Interviewer: The target is a DUF2188 domain-containing protein from Bacillales: MPWNERNYPPSMKHLLSDVRTKAIEIANALLEEGMEEGRAIAIATAQAKKWHEEHFPDYPGPEHVLHVVPAGEDWAVTAEGREHPLMTAPTKQEAVQYAQQRKASVGADIVIHRQDGTIQSRRTT

The starting design is a 92-residue minibinder: SDEDMTPAEKEEMLRLELEFLDSFADLGIGFQLSGSKSPAIKRRGYAIIRRIAIIQLAVLKGLSKSKNPKDRAFYKWVAKIMRKEKRKVDAQ

This is the structural model for those sequences.
Amino acid sequence: MPWNERNYPPSMKHLLSDVRTKAIEIANALLEEGMEEGRAIAIATAQAKKWHEEHFPDYPGPEHVLHVVPAGEDWAVTAEGREHPLMTAPTKQEAVQYAQQRKASVGADIVIHRQDGTIQSRRTT
Amino acid sequence: SDEDMTPAEKEEMLRLELEFLDSFADLGIGFQLSGSKSPAIKRRGYAIIRRIAIIQLAVLKGLSKSKNPKDRAFYKWVAKIMRKEKRKVDAQ
Repeated sequence: MPWNERNYPPSMKHLLSDVRTKAIEIANALLEEGMEEGRAIAIATAQAKKWHEEHFPDYPGPEHVLHVVPAGEDWAVTAEGREHPLMTAPTKQEAVQYAQQRKASVGADIVIHRQDGTIQSRRTT
Repeated sequence: SDEDMTPAEKEEMLRLELEFLDSFADLGIGFQLSGSKSPAIKRRGYAIIRRIAIIQLAVLKGLSKSKNPKDRAFYKWVAKIMRKEKRKVDAQ
């Protein structure tokens, strides 16, 4: 059964949205050639990540997790493996909105923290 | 639903999911190499699949505790695939 943007394997939920779109395209082509579904998904994931690295070398990787964390009196969105925050904002809601817009673009999970730093929730695609 | 999990459980599930994603892409590389006409490259592909299968089956054990039924079903399906692939590679 072909995959699409509304119905893709859970293995793709942490991919950047551009990477996921490419992975779906590749997986469907491999399925059409008769490849077994599990192999097609795995190969498509590897190929889509390579494609993205070749075309967007400065962009965060597809496995990035975004954290909404307190930053003094402000809030920040950080990505695992990155040294500096992607943004800061005076309210938690602004940081969450940024993370959600970024998630739609990059396909990452969002981990939302409380003011005391503990984890409040996780948002997945 | 993720909403039924404690913060510690959510963080552990995220760690496992990211480890799974990383190893799953490496599995794809293994599958590609195992289709090569070159015996040396094919053997390298099998070695990758064998090692990744071990890692993934361990990670999938933790992921099977997910409170999300769709995710549990997917992880069970992948575990079935990985056991099958490991048996094939072990048998050469």

Where do they meet?

Designer: The binder's first and third helices lie against two stretches of the target. One runs from Pro9 to Leu15 and includes Lys13 and His14. The other is a helix carrying Arg39 beside the nonpolar Ile41, Ala42 and Ile43. All structures and outcomes here are predictions, untested by experiment.

Interviewer: The first round is G35D. What happens?

Designer: The modelled interface improves. Gly35, in the binder's first helix, has no lasting contact, whereas aspartate forms a salt bridge with target Arg39. That charge pairing probably helps, though the binder also shifts position. The variant becomes the parent sequence, on which further substitutions are made.

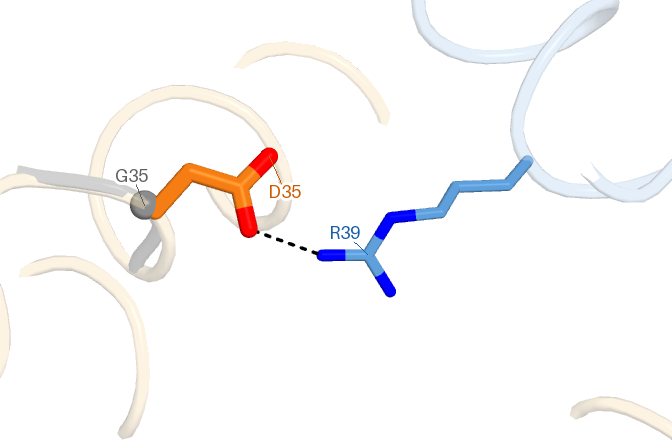
G35D beside target Arg39, with the old residue gray, the new one orange and the target blue. In every panel, a dashed line is a polar contact in that particular model; only those that persist from model to model count as bonds in the text.

Interviewer: And F24R, on the same helix?

Designer: The modelled interface deteriorates sharply. Phe24 rests against target Ser11, Ile41 and Ala42, but with arginine no reliable complex is predicted. This largely nonpolar patch probably cannot accommodate a buried charge.

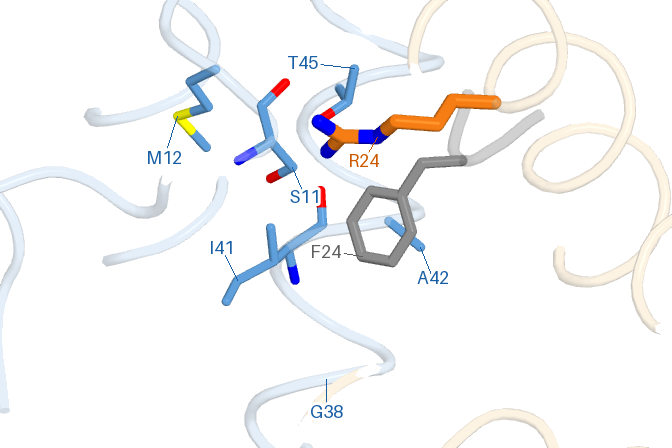
F24R overlaid on the parent's pose, near target Ser11, Ile41 and Ala42.

Interviewer: What about F74L, in the third helix?

Designer: It is computed to be strongly unfavorable. Phe74 covers target Pro9, Pro10 and Ser11, and the leucine variant finds no convincing placement. Aromatic rings stack well against proline, so being hydrophobic may not suffice here.

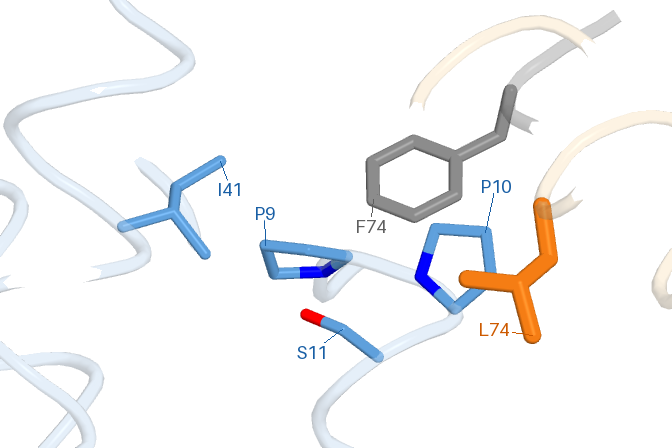
F74L with target Pro9, Pro10, Ser11 and Ile41.

Interviewer: How does F24M fare?

Designer: The modelled interface improves greatly, and Met24 joins the parent sequence. Methionine keeps phenylalanine's contacts with target Ile41 and Ala42 while giving up Ser11. Binder Leu18, Leu21 and Phe74 now reach target Gln100, Ala104 and Ile41, respectively, although binder Glu85 loses its salt bridge to target Arg39. A flexible nonpolar chain may let the surrounding surfaces settle together better than a rigid ring does.

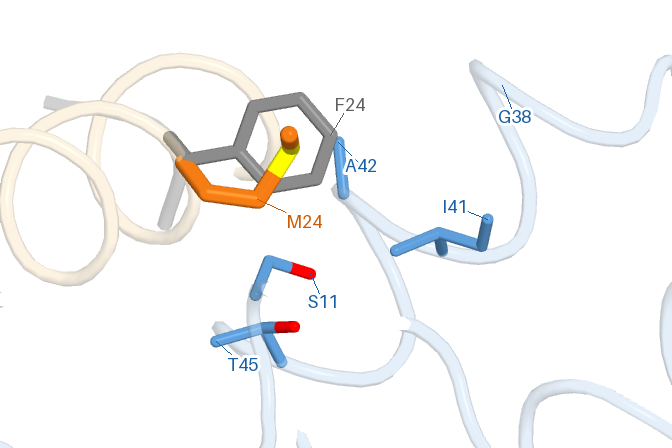
F24M among target Ser11, Gly38, Ile41, Ala42 and Thr45.

Interviewer: What does D2E do?

Designer: The prediction hardly moves, so Asp2 stays. In this binder loop, neither acidic side chain keeps contact with the target.

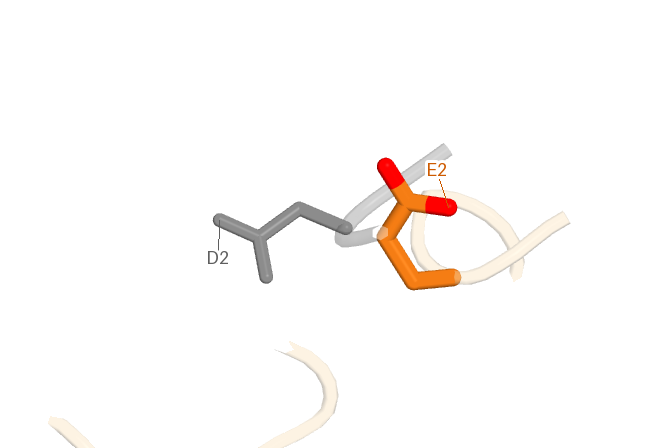
D2E, with no target residue near enough to show.

Interviewer: And I29V, in the first helix?

Designer: It is computed to be neutral and is not kept. Both side chains only graze target Ala46, so trimming one carbon probably matters little. Elsewhere, binder Tyr75 gains contact with target Pro10, while binder Met24 leaves target Ile41.

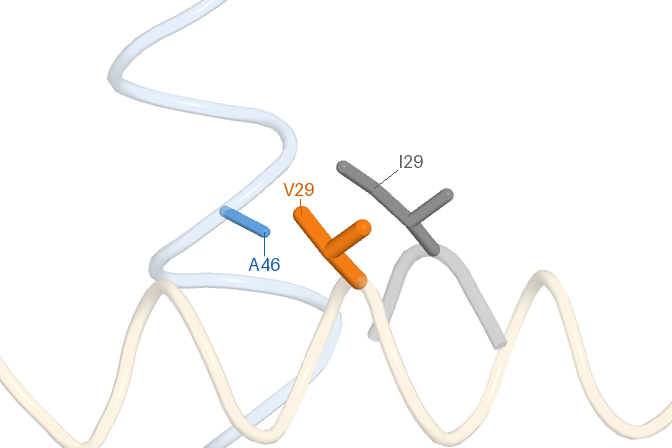
I29V beside target Ala46.

Interviewer: What comes of M24A?

Designer: A large deterioration in the modelled interface. Methionine nestles against target Ile41 and Ala42, whereas alanine merely brushes Ala42 and Thr45. The salt bridge from binder Asp22 to target Lys103 also disappears. Alanine is nonpolar, but apparently too short to fill this space.

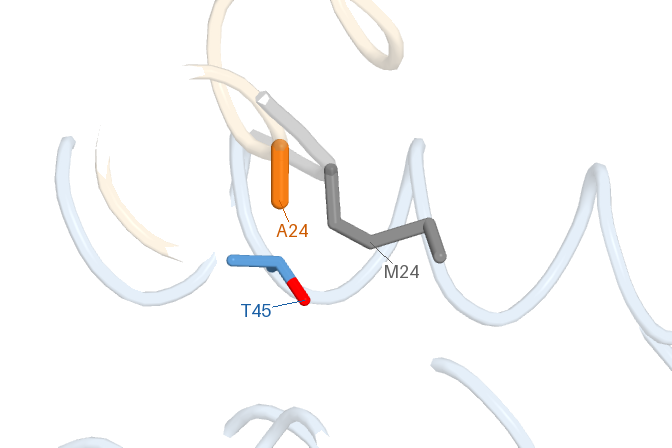
M24A near target Thr45, with the parent overlaid on the new pose.

Interviewer: How about D35R?

Designer: That substitution is computed to be highly unfavorable. Aspartate pairs with target Arg39, but with arginine the binder has no dependable predicted position. Reversing the charge presumably turns attraction into repulsion.

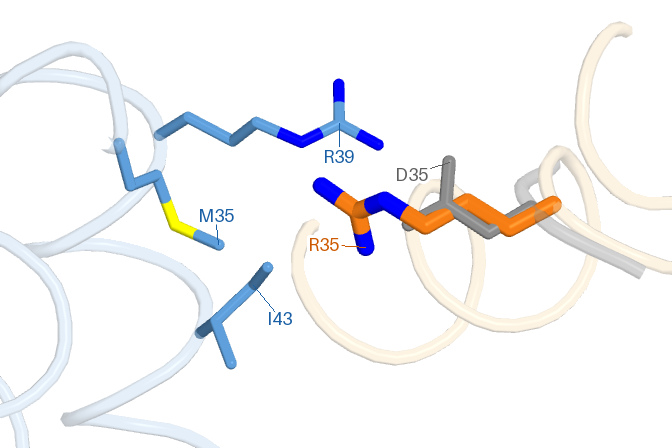
D35R overlaid on the parent's pose, near target Met35, Arg39 and Ile43.

Interviewer: Where does F74Y rank?

Designer: The modelled interface is about as good as before, and Phe74 stays. Tyrosine still covers target Pro9, Pro10 and Ser11, adding a hydrogen bond to Ser11 but losing Ile41. That fits a preference for a six-membered aromatic ring, with no net benefit from the hydroxyl.

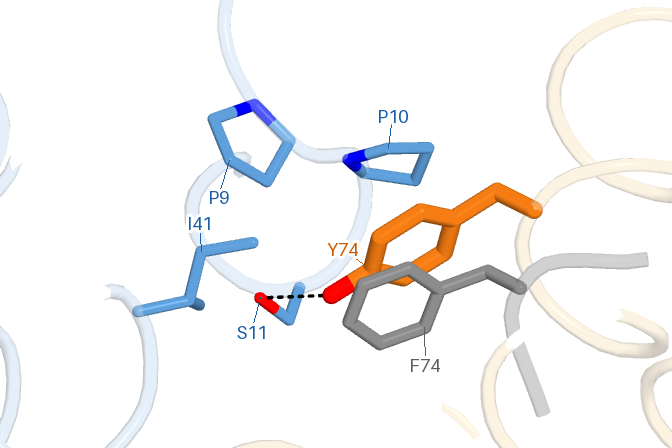
F74Y with target Pro9, Pro10, Ser11 and Ile41.

Interviewer: And L18Y, in the first helix?

Designer: The computed result is level, so Leu18 remains. Leucine touches target His14 and Gln100. Tyrosine keeps both and adds Gln101, while binder Leu14 loses contact with target His14. There seems to be room for a ring, but no need for one.

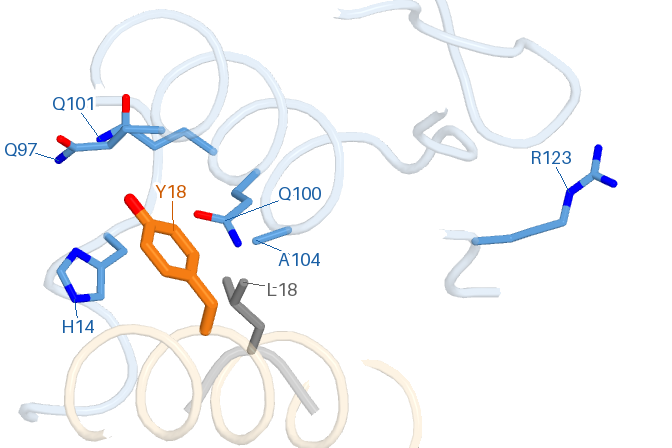
L18Y near target His14, Gln100, Gln101 and Ala104.

Interviewer: What happens with L21K, one turn along?

Designer: The modelled interface deteriorates severely. Leu21 sits against target His14, Leu15 and Ala104, and lysine leaves no trustworthy arrangement of the two chains. The likely cost is placing a charge where nonpolar packing is needed.

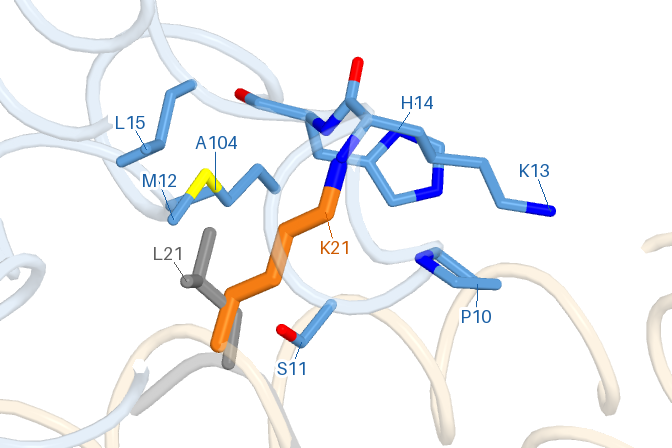
L21K overlaid on the parent's pose, near target Lys13, His14, Leu15 and Ala104.

Interviewer: And E17T, also in that helix?

Designer: It is computed to be very unfavorable. Glu17 makes a salt bridge with target Lys13 and a hydrogen bond to His14, while threonine only leans against His14. The binder shifts, and its Leu14, Leu18 and Leu21 each lose a contact. Glutamate's reach and charge may hold this part of the helix in place.

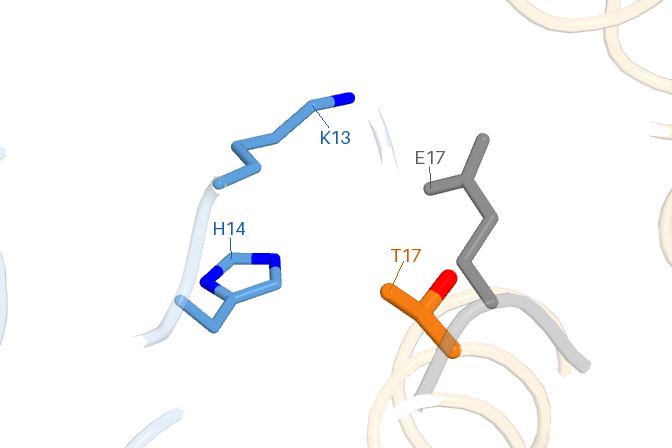
E17T beside target Lys13 and His14.

Interviewer: What does V78F do in the third helix?

Designer: It improves the modelled interface and enters the parent sequence. Valine has no consistent target partner, but phenylalanine reaches target Gly38. Glycine has no side chain, which plausibly leaves room for a ring against the backbone. Binder Met24 and Tyr75 also gain target Thr45 and Pro10, respectively, while binder Trp77 gives up target Gly38.

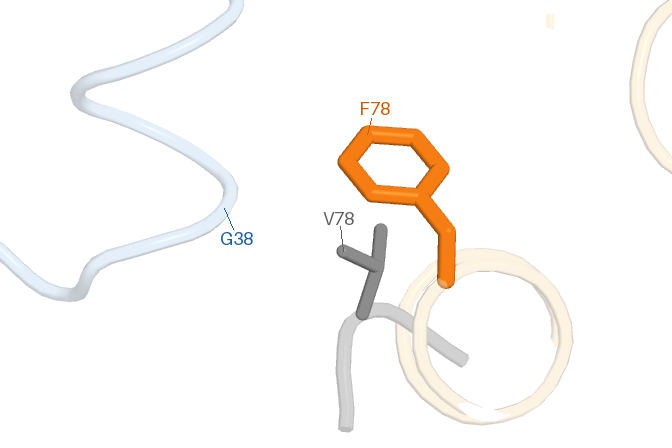
V78F beside target Gly38.

Interviewer: And K84R, further along?

Designer: The modelled interface holds steady, and Lys84 stays. Arginine forms a salt bridge with target Glu36, where lysine has no stable contact. The contacts do not explain why this brings no gain.

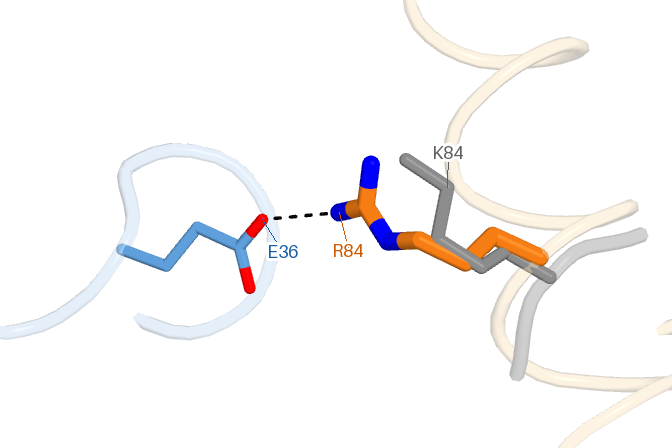
K84R beside target Glu36.

Interviewer: How does F74W compare?

Designer: It is computed to be unfavorable. Tryptophan retains phenylalanine's contacts with target Pro9, Pro10 and Ser11 but loses Ile41, as do binder Met24 and Trp77. Since tyrosine loses that contact without penalty, the trouble may be that the larger ring disturbs its neighbors.

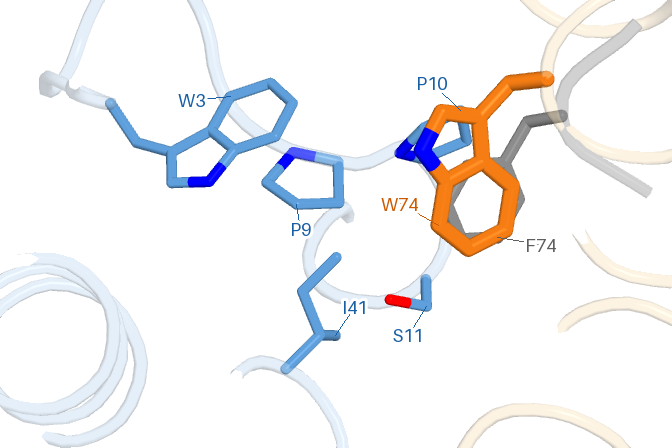
F74W with target Trp3, Pro9, Pro10, Ser11 and Ile41.

Interviewer: What about A25R, in the first helix?

Designer: This round is computed to be neutral, so Ala25 remains. Alanine touches target Ala46. Arginine keeps that contact and bridges to target Glu53, but also lies against the positive Lys49. The binder shifts, bringing its Asp22 near target Glu63, so attraction and repulsion may cancel.

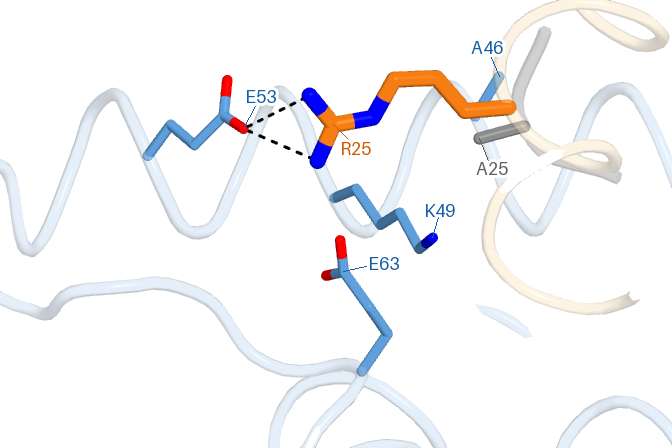
A25R near target Ala46, Lys49, Glu53 and Glu63, with the parent overlaid on the new pose.

Interviewer: Which design ranks highest overall?

Designer: The one carrying G35D, F24M and V78F, whose interface is confidently predicted and ranks far above the starting design's. Its sequence is: SDEDMTPAEKEEMLRLELEFLDSMADLGIGFQLSDSKSPAIKRRGYAIIRRIAIIQLAVLKGLSKSKNPKDRAFYKWFAKIMRKEKRKVDAQ

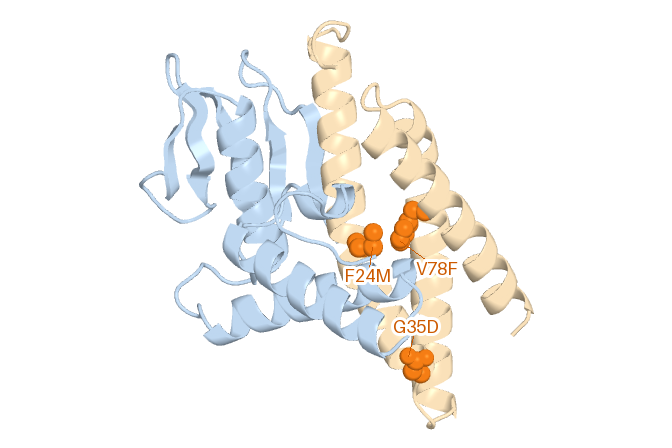
The final complex, with the target pale blue, the binder pale orange and the substituted side chains as orange spheres.

Interviewer: So what does this target want from a binder?

Designer: The predictions favor a closely fitted nonpolar center flanked by complementary charges. On the binder's first helix, that means flexible Met24 against target Ile41, Ala42 and Thr45, and hydrophobic Leu21 against target His14, Leu15 and Ala104. Acidic side chains lie on either side: Glu17 for target Lys13 and His14, and Asp35 for target Arg39. On the third helix, they favor aromatic rings, with phenylalanine or tyrosine at 74 over the target's prolines and phenylalanine at 78 over its Gly38. Binder Phe31 and Trp77 also line the interface, though no substitution tests them.

The predictions argue against positive charge at binder positions 21, 24 and 35, a short uncharged side chain at 17, a tiny one at 24, and leucine or tryptophan at 74. Extra contacts at 18, 25 and 84 bring no computed gain, so a new contact alone is no assurance of a better interface.